How does an antibody grip a surface where acidic and basic side chains lie among aromatic ones? Charged groups give up water reluctantly and need suitable partners, while rings need close nonpolar cover. That is the problem posed by this site, made mostly of strands and loops, on a DNA mismatch repair protein from Agromyces, of which the sequence may be one domain.

Target: MHASVLARPREEFPAEVRGLRLVAAAPDVWRVTARDGAVLGHIDRTIVDGSPRYRARRRSPGRTTLVELGEFWNGRDAVDVFR

Starting antibody Fv: VH: EVKLVESGGGLVQPGGSLTLSCATSGFTFSSYSMYWVRQTPEKRLEWVAYINDNGLLKYYSDAVKGRFTISRDNAKNTLFLQMSRLKSEDTAVYYCARLKDPALGYWGQGTSVTVSS VL: DVVMTQTPLSLPVSLGDQASISCRSSQSVVNSDGNNYLHWYLQKPGQSPKLLIYKASTRLSGVPDRFSGSGSGTDFTLKISRVEAEDLGVYFCSQQVRIYSATFGGGTKLEIK

Here is the predicted structure of the unmutated complex.
């Protein structure tokens, strides 16, 4: 018997977004860009007991490590960190 | 069954240090944010500290900022609170807690810290 | 800082009475998702706090329907329609608008006359 582990499909970001563009980069991960195309960071979603939690992160200059910007109940609050 | 068991409390003099531990079982610890909440002798509940699942985000109440450090060892399913420069107002029962989304639905039994000369 | 104010501090009742506990917050506890992040806990003697009601009005599974929560914004009420001996203890309201922190009311001790 296999444990069936299915990758979750990429989704559009589940909250209304003004002034920014969010593009699915991976399952539960969205890249946040300004209208001019500049990458501001990423939002990821963790599902715990069927409930989402959102983290906002940005890339450290010159490194691949991400800087944590905050953790939020909903996607709108996570997006607002980039405004 | 979610279990949270605090330990490491005791009697300490002002200015002293103490490290609390919270042993966890019954859930995937590395997937959950964790909290410390304390209850004063007057029975008031006060949030103390928060740490996210990977340990990279930490938040502290103003009362303990700069004196307490929250940490976690995900390999050992253990949460910690390192307390330094303890004051009499830090006297409390200390609980570790986890969300039962969206509220603190899981609490340990607590460990008592008394800061007294 | 969101300050939570509970009244009364002590609530003596007879078994079978209704009980009503008020909780006010210094700021709205409505999150950007439109929900009230206001929760109610009961701490029975010698125990840790236990969650009863979350998001103002939703009972946790296993909590009797004699408990009901209501209110929005800054004013909230917990009602117990028929107090039983197992309901005795200290009730706390709490806000958790931000995931990482909470503030708690000062507590209301429900006790038998």
């Amino acid at each position: 018997m296999h444990a069936s582990v299915l990758a979750r499909p990429r989704e559009e970001f589940p909250a209304e977004v003004r002034g920014l563009r969010l593009v699915a980069a991976a399952p539960d991960v969205w890249r946040v860009t300004a209208r001019d195309g500049a990458v501001l960071g990423h939002i990821d979603r963790t599902i715990v007991d069927g409930s989402p939690r959102y983290r906002a992160r940005r890339r450290s200059p010159g490194r691949t490590t991400l800087v944590e910007l905050g953790e939020f109940w909903n996607g709108r609050d996570a997006v607002d960190v980039f405004r | 069954e979610v279990k949270l068991v605090e330990s490491g409390g005791g009697l300490v003099q002002p200015g002293g240090s103490l490290t609390l531990s919270c042993a966890t079982s019954g859930f995937t610890f590395s997937s959950y944010s964790m909290y410390w909440v304390r209850q004063t002798p007057e029975k008031r509940l006060e949030w103390v500290a928060y740490i996210n699942d990977n340990g990279l985000l930490k938040y502290y109440s103003d009362a303990v900022k700069g004196r307490f450090t929250i940490s976690r060892d995900n390999a050992k399913n253990t949460l910690f609170l390192q307390m330094s420069r303890l004051k009499s107002e830090d006297t409390a029962v200390y609980y570790c807690a986890r969300l039962k989304d969206p509220a603190l639905g899981y609490w340990g039994q607590g460990t008592s810290v008394t800061v007294s000369s | 800082d969101v300050v939570m104010t509970q009244t009364p501090l002590s609530l003596p009742v007879s078994l079978g009475d209704q009980a009503s506990i008020s909780c006010r917050s210094s700021q709205s506890v409505v999150n950007s998702d439109g929900n009230n992040y206001l929760h109610w806990y009961l701490q029975k003697p010698g125990q840790s706090p236990k969650l009863l009601i979350y998001k103002a009005s939703t009972r946790l599974s296993g909590v009797p329907d004699r408990f009901s929560g209501s209110g929005s914004g800054t004013d909230f009420t917990l009602k117990i329609s028929r107090v039983e001996a197992e309901d005795l203890g200290v009730y706390f309201c709490s806000q958790q608008v931000r995931i990482y922190s909470a503030t708690f009311g000062g507590g209301t001790k429900l006790e038998i006359k």

All structures and outcomes here are computed, not measured, with each effect resting on how a predicted interface scores. Numbering runs sequentially along each chain.

At the start, heavy CDR-H1 meets target V48 and D49, and CDR-H2 faces the strand carrying target E68, G70 and E71. CDR-H3 and the light chain gather around target W73, with CDR-L1 reaching target N74 and D77.

What does heavy N54→F/Y59→D do in CDR-H2?

Result: The variant ranks worse than the starting design. Heavy N54 donates a hydrogen bond to target E68, which phenylalanine cannot do, and aspartate at heavy 59, formerly grazing target G70, adds negative charge near an acidic strand. Either could hurt, but the variant's placement is too uncertain to read new contacts from.

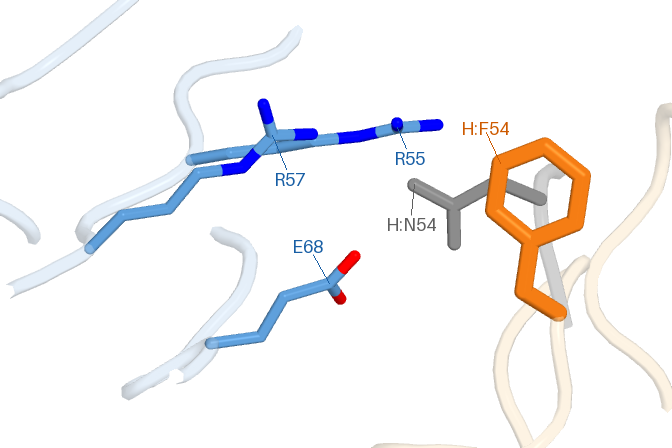
Heavy N54→F near target R55, R57 and E68, with the old side chain gray, the new one orange and target residues blue. Throughout, dashed lines are the polar contacts of just the one model drawn; some don't hold up in repeat predictions, and the text doesn't count them.

How does the starting design respond to heavy Y32→L/R98→L with light S32→A?

Result: Its rank hardly moves, so the changes are not kept. Heavy Y32 loses its hold on target V48 and D49, and the salt bridge from heavy R98 to D49 disappears. Light A32 rests against target R76 in place of the serine's hydrogen bonds to N74, R76 and D77. Perhaps these exposed bonds gain little over bonds to water.

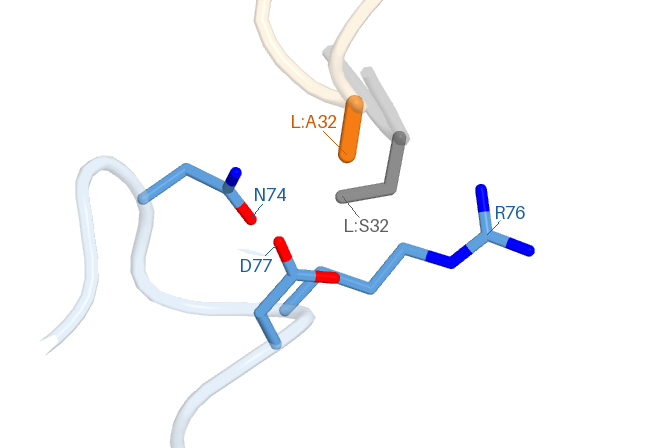
Light S32→A beside target N74, R76 and D77.

What follows from heavy S31→K/P102→Q?

Result: Predicted affinity increases, and this becomes the best design so far. Heavy Q102, in CDR-H3, keeps proline's contact with target W73 and adds a hydrogen bond to S51. Heavy K31, like the serine, only brushes target V48. Elsewhere heavy N52 engages target E71, while heavy D101 loses its salt bridge to R53. The glutamine is a plausible cause, but the pair is not separated.

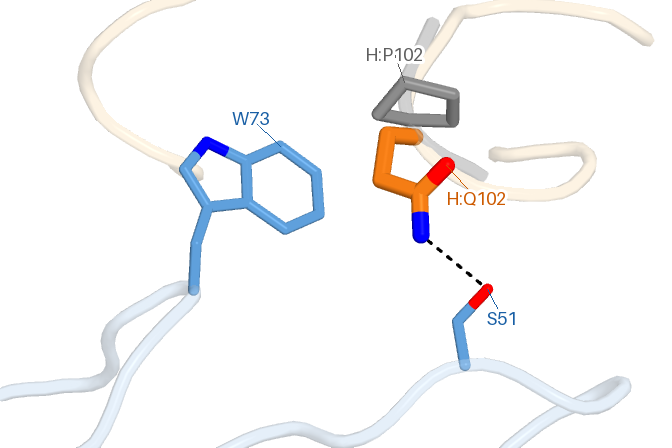
Heavy P102→Q with target S51 and W73.

On that new base, where does heavy D53→Q with light I99→V land?

Result: It comes out behind in the prediction. Heavy D53 forms a salt bridge with target R55, despite lying near the like-charged E71; neutral glutamine merely skims T46 and V48. Light V99, in CDR-L3, still touches target R53, E71 and W73 and also meets F72. The lost charge pair may matter, though the smaller valine could contribute.

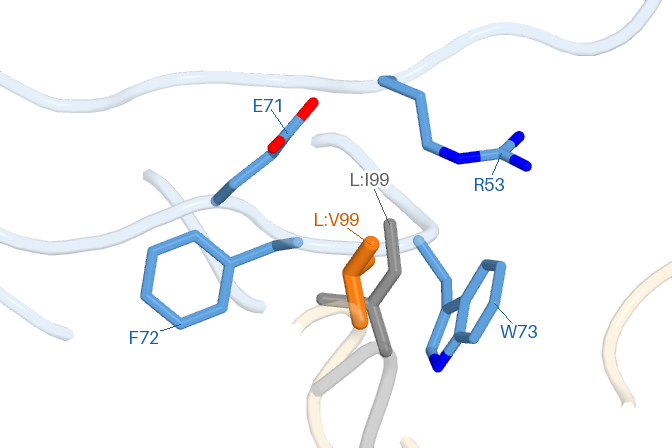
Light I99→V among target R53, E71, F72 and W73.

What about heavy L57→I/Y59→G?

Result: This variant ranks lower than the best design so far. Heavy L57 lies over target G70 and E71, whereas isoleucine covers E68 and G70. Glycine gives up the tyrosine's faint contact with target L69 and G70, and heavy N52 loses its bonds to E68 and E71. Branching closer to the backbone, or a looser glycine-containing segment, may fit this strand less well.

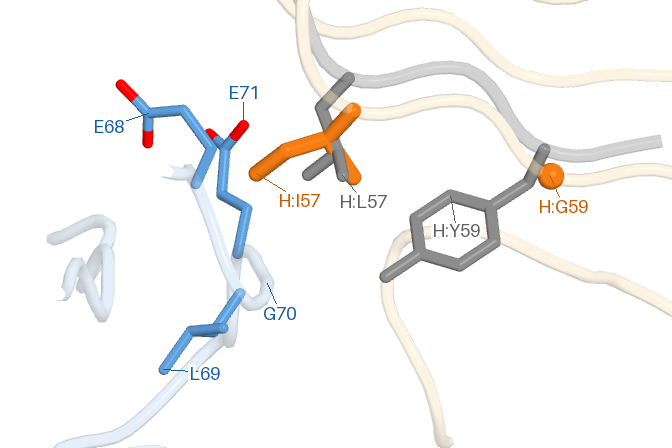
Heavy L57→I/Y59→G along target E68, L69, G70 and E71.

What happens when heavy Q102→P is combined with light N31→D?

Result: Predicted affinity decreases. Restoring proline keeps the contact with target W73 but removes the hydrogen bond to S51. Light N31 bonds to both target N74 and D77; aspartate retains only the N74 bond and sets a negative charge beside D77. Both changes are plausible liabilities, and the returning salt bridge from heavy D101 to target R53 does not make up for them.

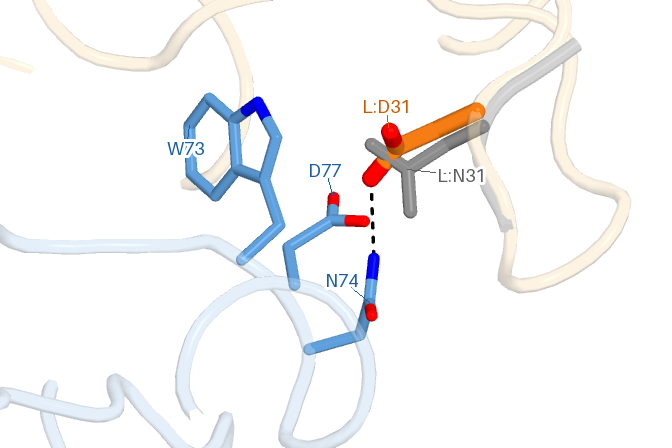
Light N31→D near target W73, N74 and D77.

Does heavy K100→R, in CDR-H3, make a difference?

Result: The two designs are level by the score, and lysine stays. Both side chains are positive and only graze target D49, so arginine's extra hydrogen-bonding capacity appears to go unused.

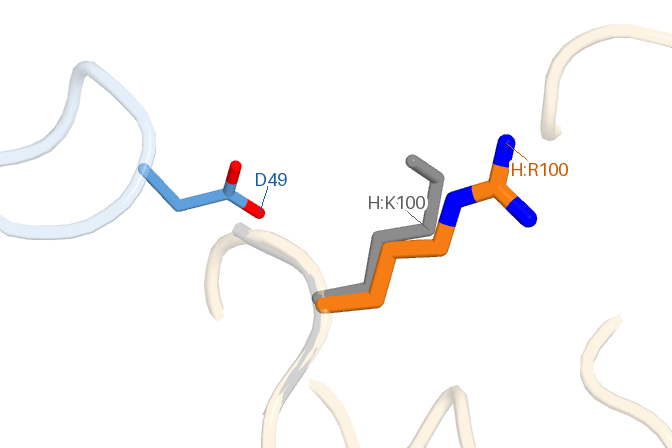
Heavy K100→R near target D49.

How does heavy S33→N/Q102→E with light Y100→R compare?

Result: Predicted affinity is essentially unchanged, and none of these is carried forward. Heavy N33 turns a marginal contact with target E71 into a hydrogen bond, but heavy N52 loses its bonds to E68 and E71, possibly an even trade. Heavy E102 keeps the glutamine's contacts with target S51 and W73. Light 100 has no lasting partner with either residue.

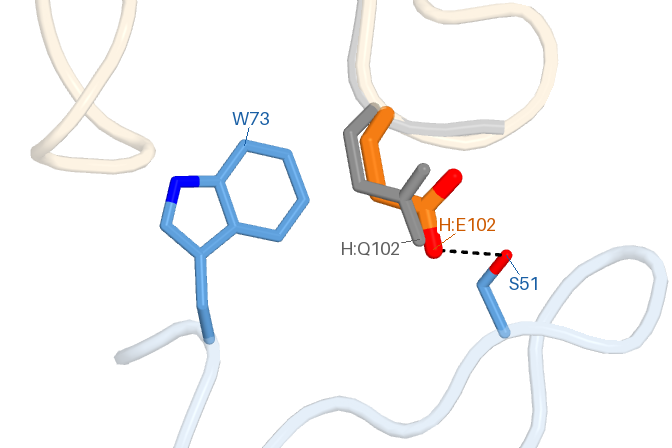
Heavy Q102→E beside target S51 and W73.

What comes of heavy N54→P/L57→F with light R98→K?

Result: The variant is inferior by the score. Proline cannot donate heavy N54's hydrogen bond to target E68 and only brushes R55. Heavy F57 covers target E68 and G70 but leaves E71. Light 98 stays at the fringe of target W73 either way, so the CDR-H2 changes are the likelier cause.

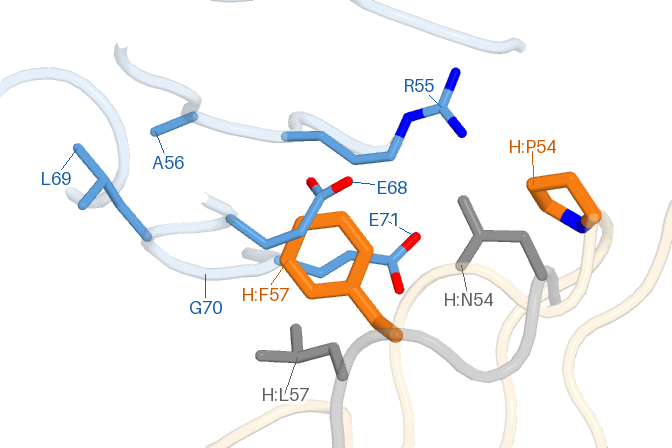
Heavy N54→P/L57→F near target R55, A56 and E68 through E71.

What does heavy Q102→E do alone?

Result: It ranks about the same, so glutamine remains. Glutamate has a similar shape, bonds to target S51 and lies against W73, suggesting that charge matters little here. Heavy N52 again lets go of target E68 and E71, which cautions against blaming other outcomes on those bonds alone.

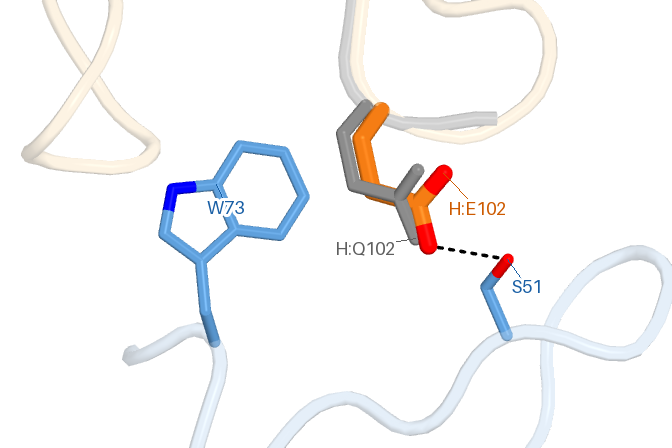
Heavy Q102→E, as a single change, with target S51 and W73.

And heavy L99→I, which moves a branch point in CDR-H3?

Result: The variant comes out ahead in the prediction and is now the best design so far. Isoleucine keeps the contact with target W73 and adds S51. Heavy R98 and K100 settle against target D49, with K100 gaining a salt bridge, although heavy Q102 loses its bond to S51 and light N31 its bond to D77. This single change earns the credit, perhaps by reseating the loop.

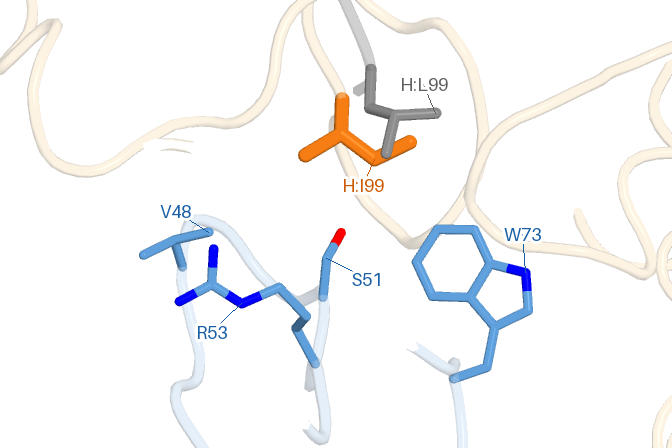
Heavy L99→I among target V48, S51, R53 and W73.

With isoleucine in place, what is the effect of light D33→Y/Q96→M?

Result: The design ranks worse. Light Y33 makes fuller contact with target N74 than aspartate does. Light M96 preserves the backbone hydrogen bond to target W73 but loses glutamine's snug fit against it. CDR-H3 also eases away from target D49 and S51. The added contact at the edge may not repay these central losses.

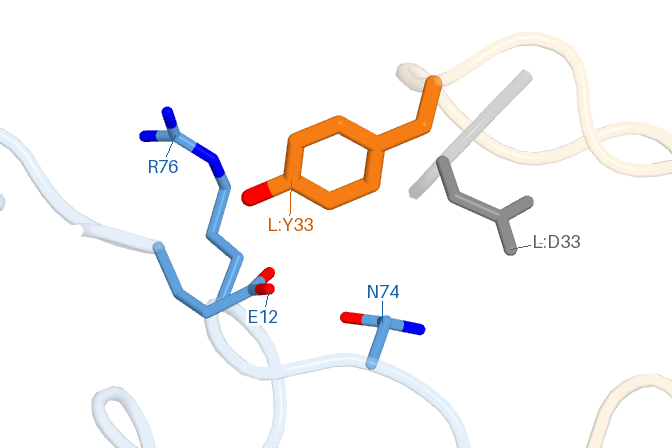
Light D33→Y near target E12, N74 and R76.

Where does heavy L57→H with light N31→L leave the design?

Result: Predicted affinity decreases sharply. Heavy H57 gains a hydrogen bond to target E68 but, like isoleucine and phenylalanine there, gives up E71. Light L31 leans on target W73 and cannot form asparagine's bond to N74. CDR-H3 again loosens from target D49 and S51. Disturbing both flanks together may explain the size of the drop.

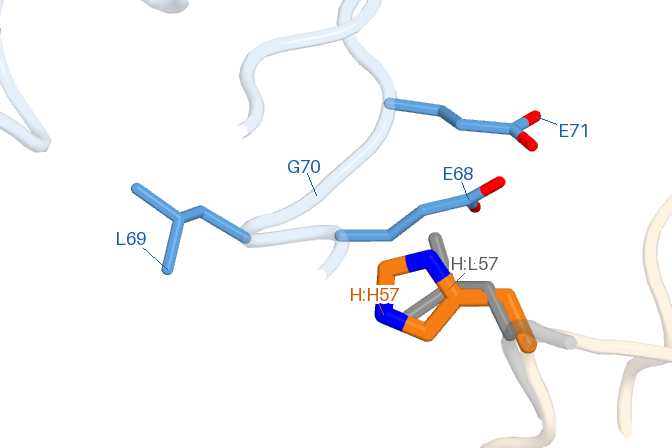
Heavy L57→H along target E68, L69, G70 and E71.

What do heavy Y32→N/I99→L and light I99→F do together?

Result: The variant ranks higher and becomes the best design so far. Light F99 meets the same target residues as isoleucine, R53, E71, F72 and W73, and its broad ring may suit these aromatic and arginine neighbors better. Heavy N32 leaves target D49 and only skims V48. Heavy L99 now reaches both target S51 and W73, so that arrangement does not require isoleucine. No single change can be credited.

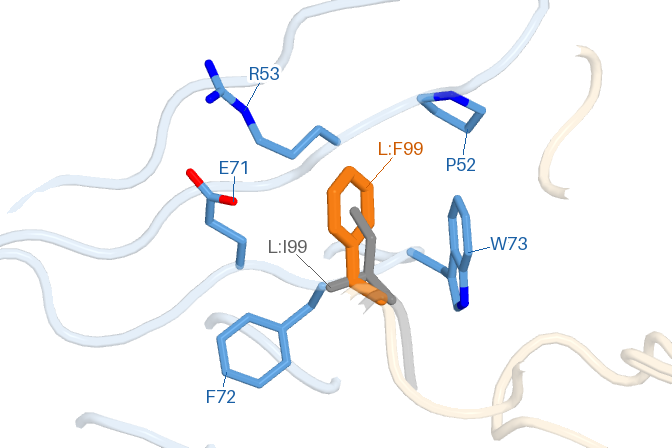
Light I99→F among target P52, R53, E71, F72 and W73.

Does light Y100→H, in CDR-L3, shift the prediction?

Result: The ranking holds steady, and tyrosine stays. Neither ring makes sustained contact with the target, which probably explains the indifference.

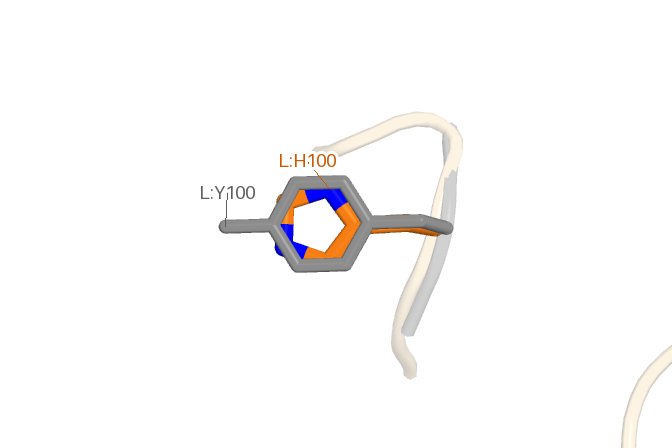
Light Y100→H, with no target residue close enough to be drawn.

The best design overall therefore carries heavy S31→K/Y32→N/P102→Q and light I99→F, with heavy 99 back at leucine. It ranks far better than the start, and its interface is confidently predicted.

Final Fv: VH: EVKLVESGGGLVQPGGSLTLSCATSGFTFSKNSMYWVRQTPEKRLEWVAYINDNGLLKYYSDAVKGRFTISRDNAKNTLFLQMSRLKSEDTAVYYCARLKDQALGYWGQGTSVTVSS VL: DVVMTQTPLSLPVSLGDQASISCRSSQSVVNSDGNNYLHWYLQKPGQSPKLLIYKASTRLSGVPDRFSGSGSGTDFTLKISRVEAEDLGVYFCSQQVRFYSATFGGGTKLEIK

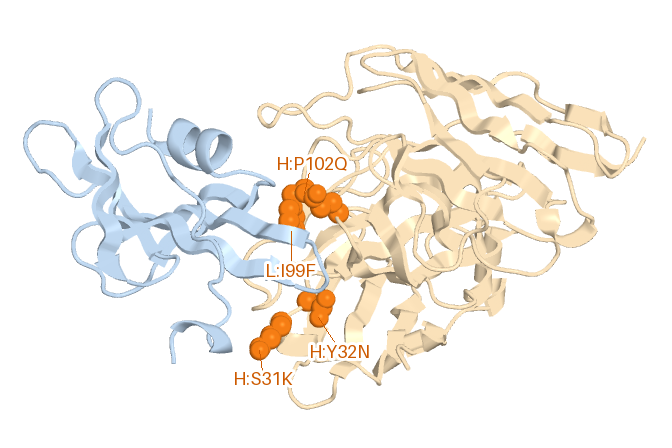
The final complex, with the target pale blue, the binder pale orange and side chains that differ from the start as orange spheres.

So what does this target want? The predictions favor enclosing target W73 with an aliphatic side chain at heavy 99, glutamine or glutamate at heavy 102, and light Y37, Q96 and an aromatic F99, backed by backbone hydrogen bonds from light Q96 and V97. In the final model, positive heavy R98 and K100 pair with target D49, and acidic heavy D53 pairs with R53. Along the acidic strand, the favored arrangement has hydrogen-bond donors at heavy 50, 52 and 54 and leucine at heavy 57, while neutral, polar light N31 serves target N74.

The predictions disfavor variants that remove the donor at heavy 54 or the charge at heavy 53, replace heavy L57 or light Q96, or make light 31 acidic or hydrophobic. Each of those changes is seen only alongside others, so these cautions are inferences.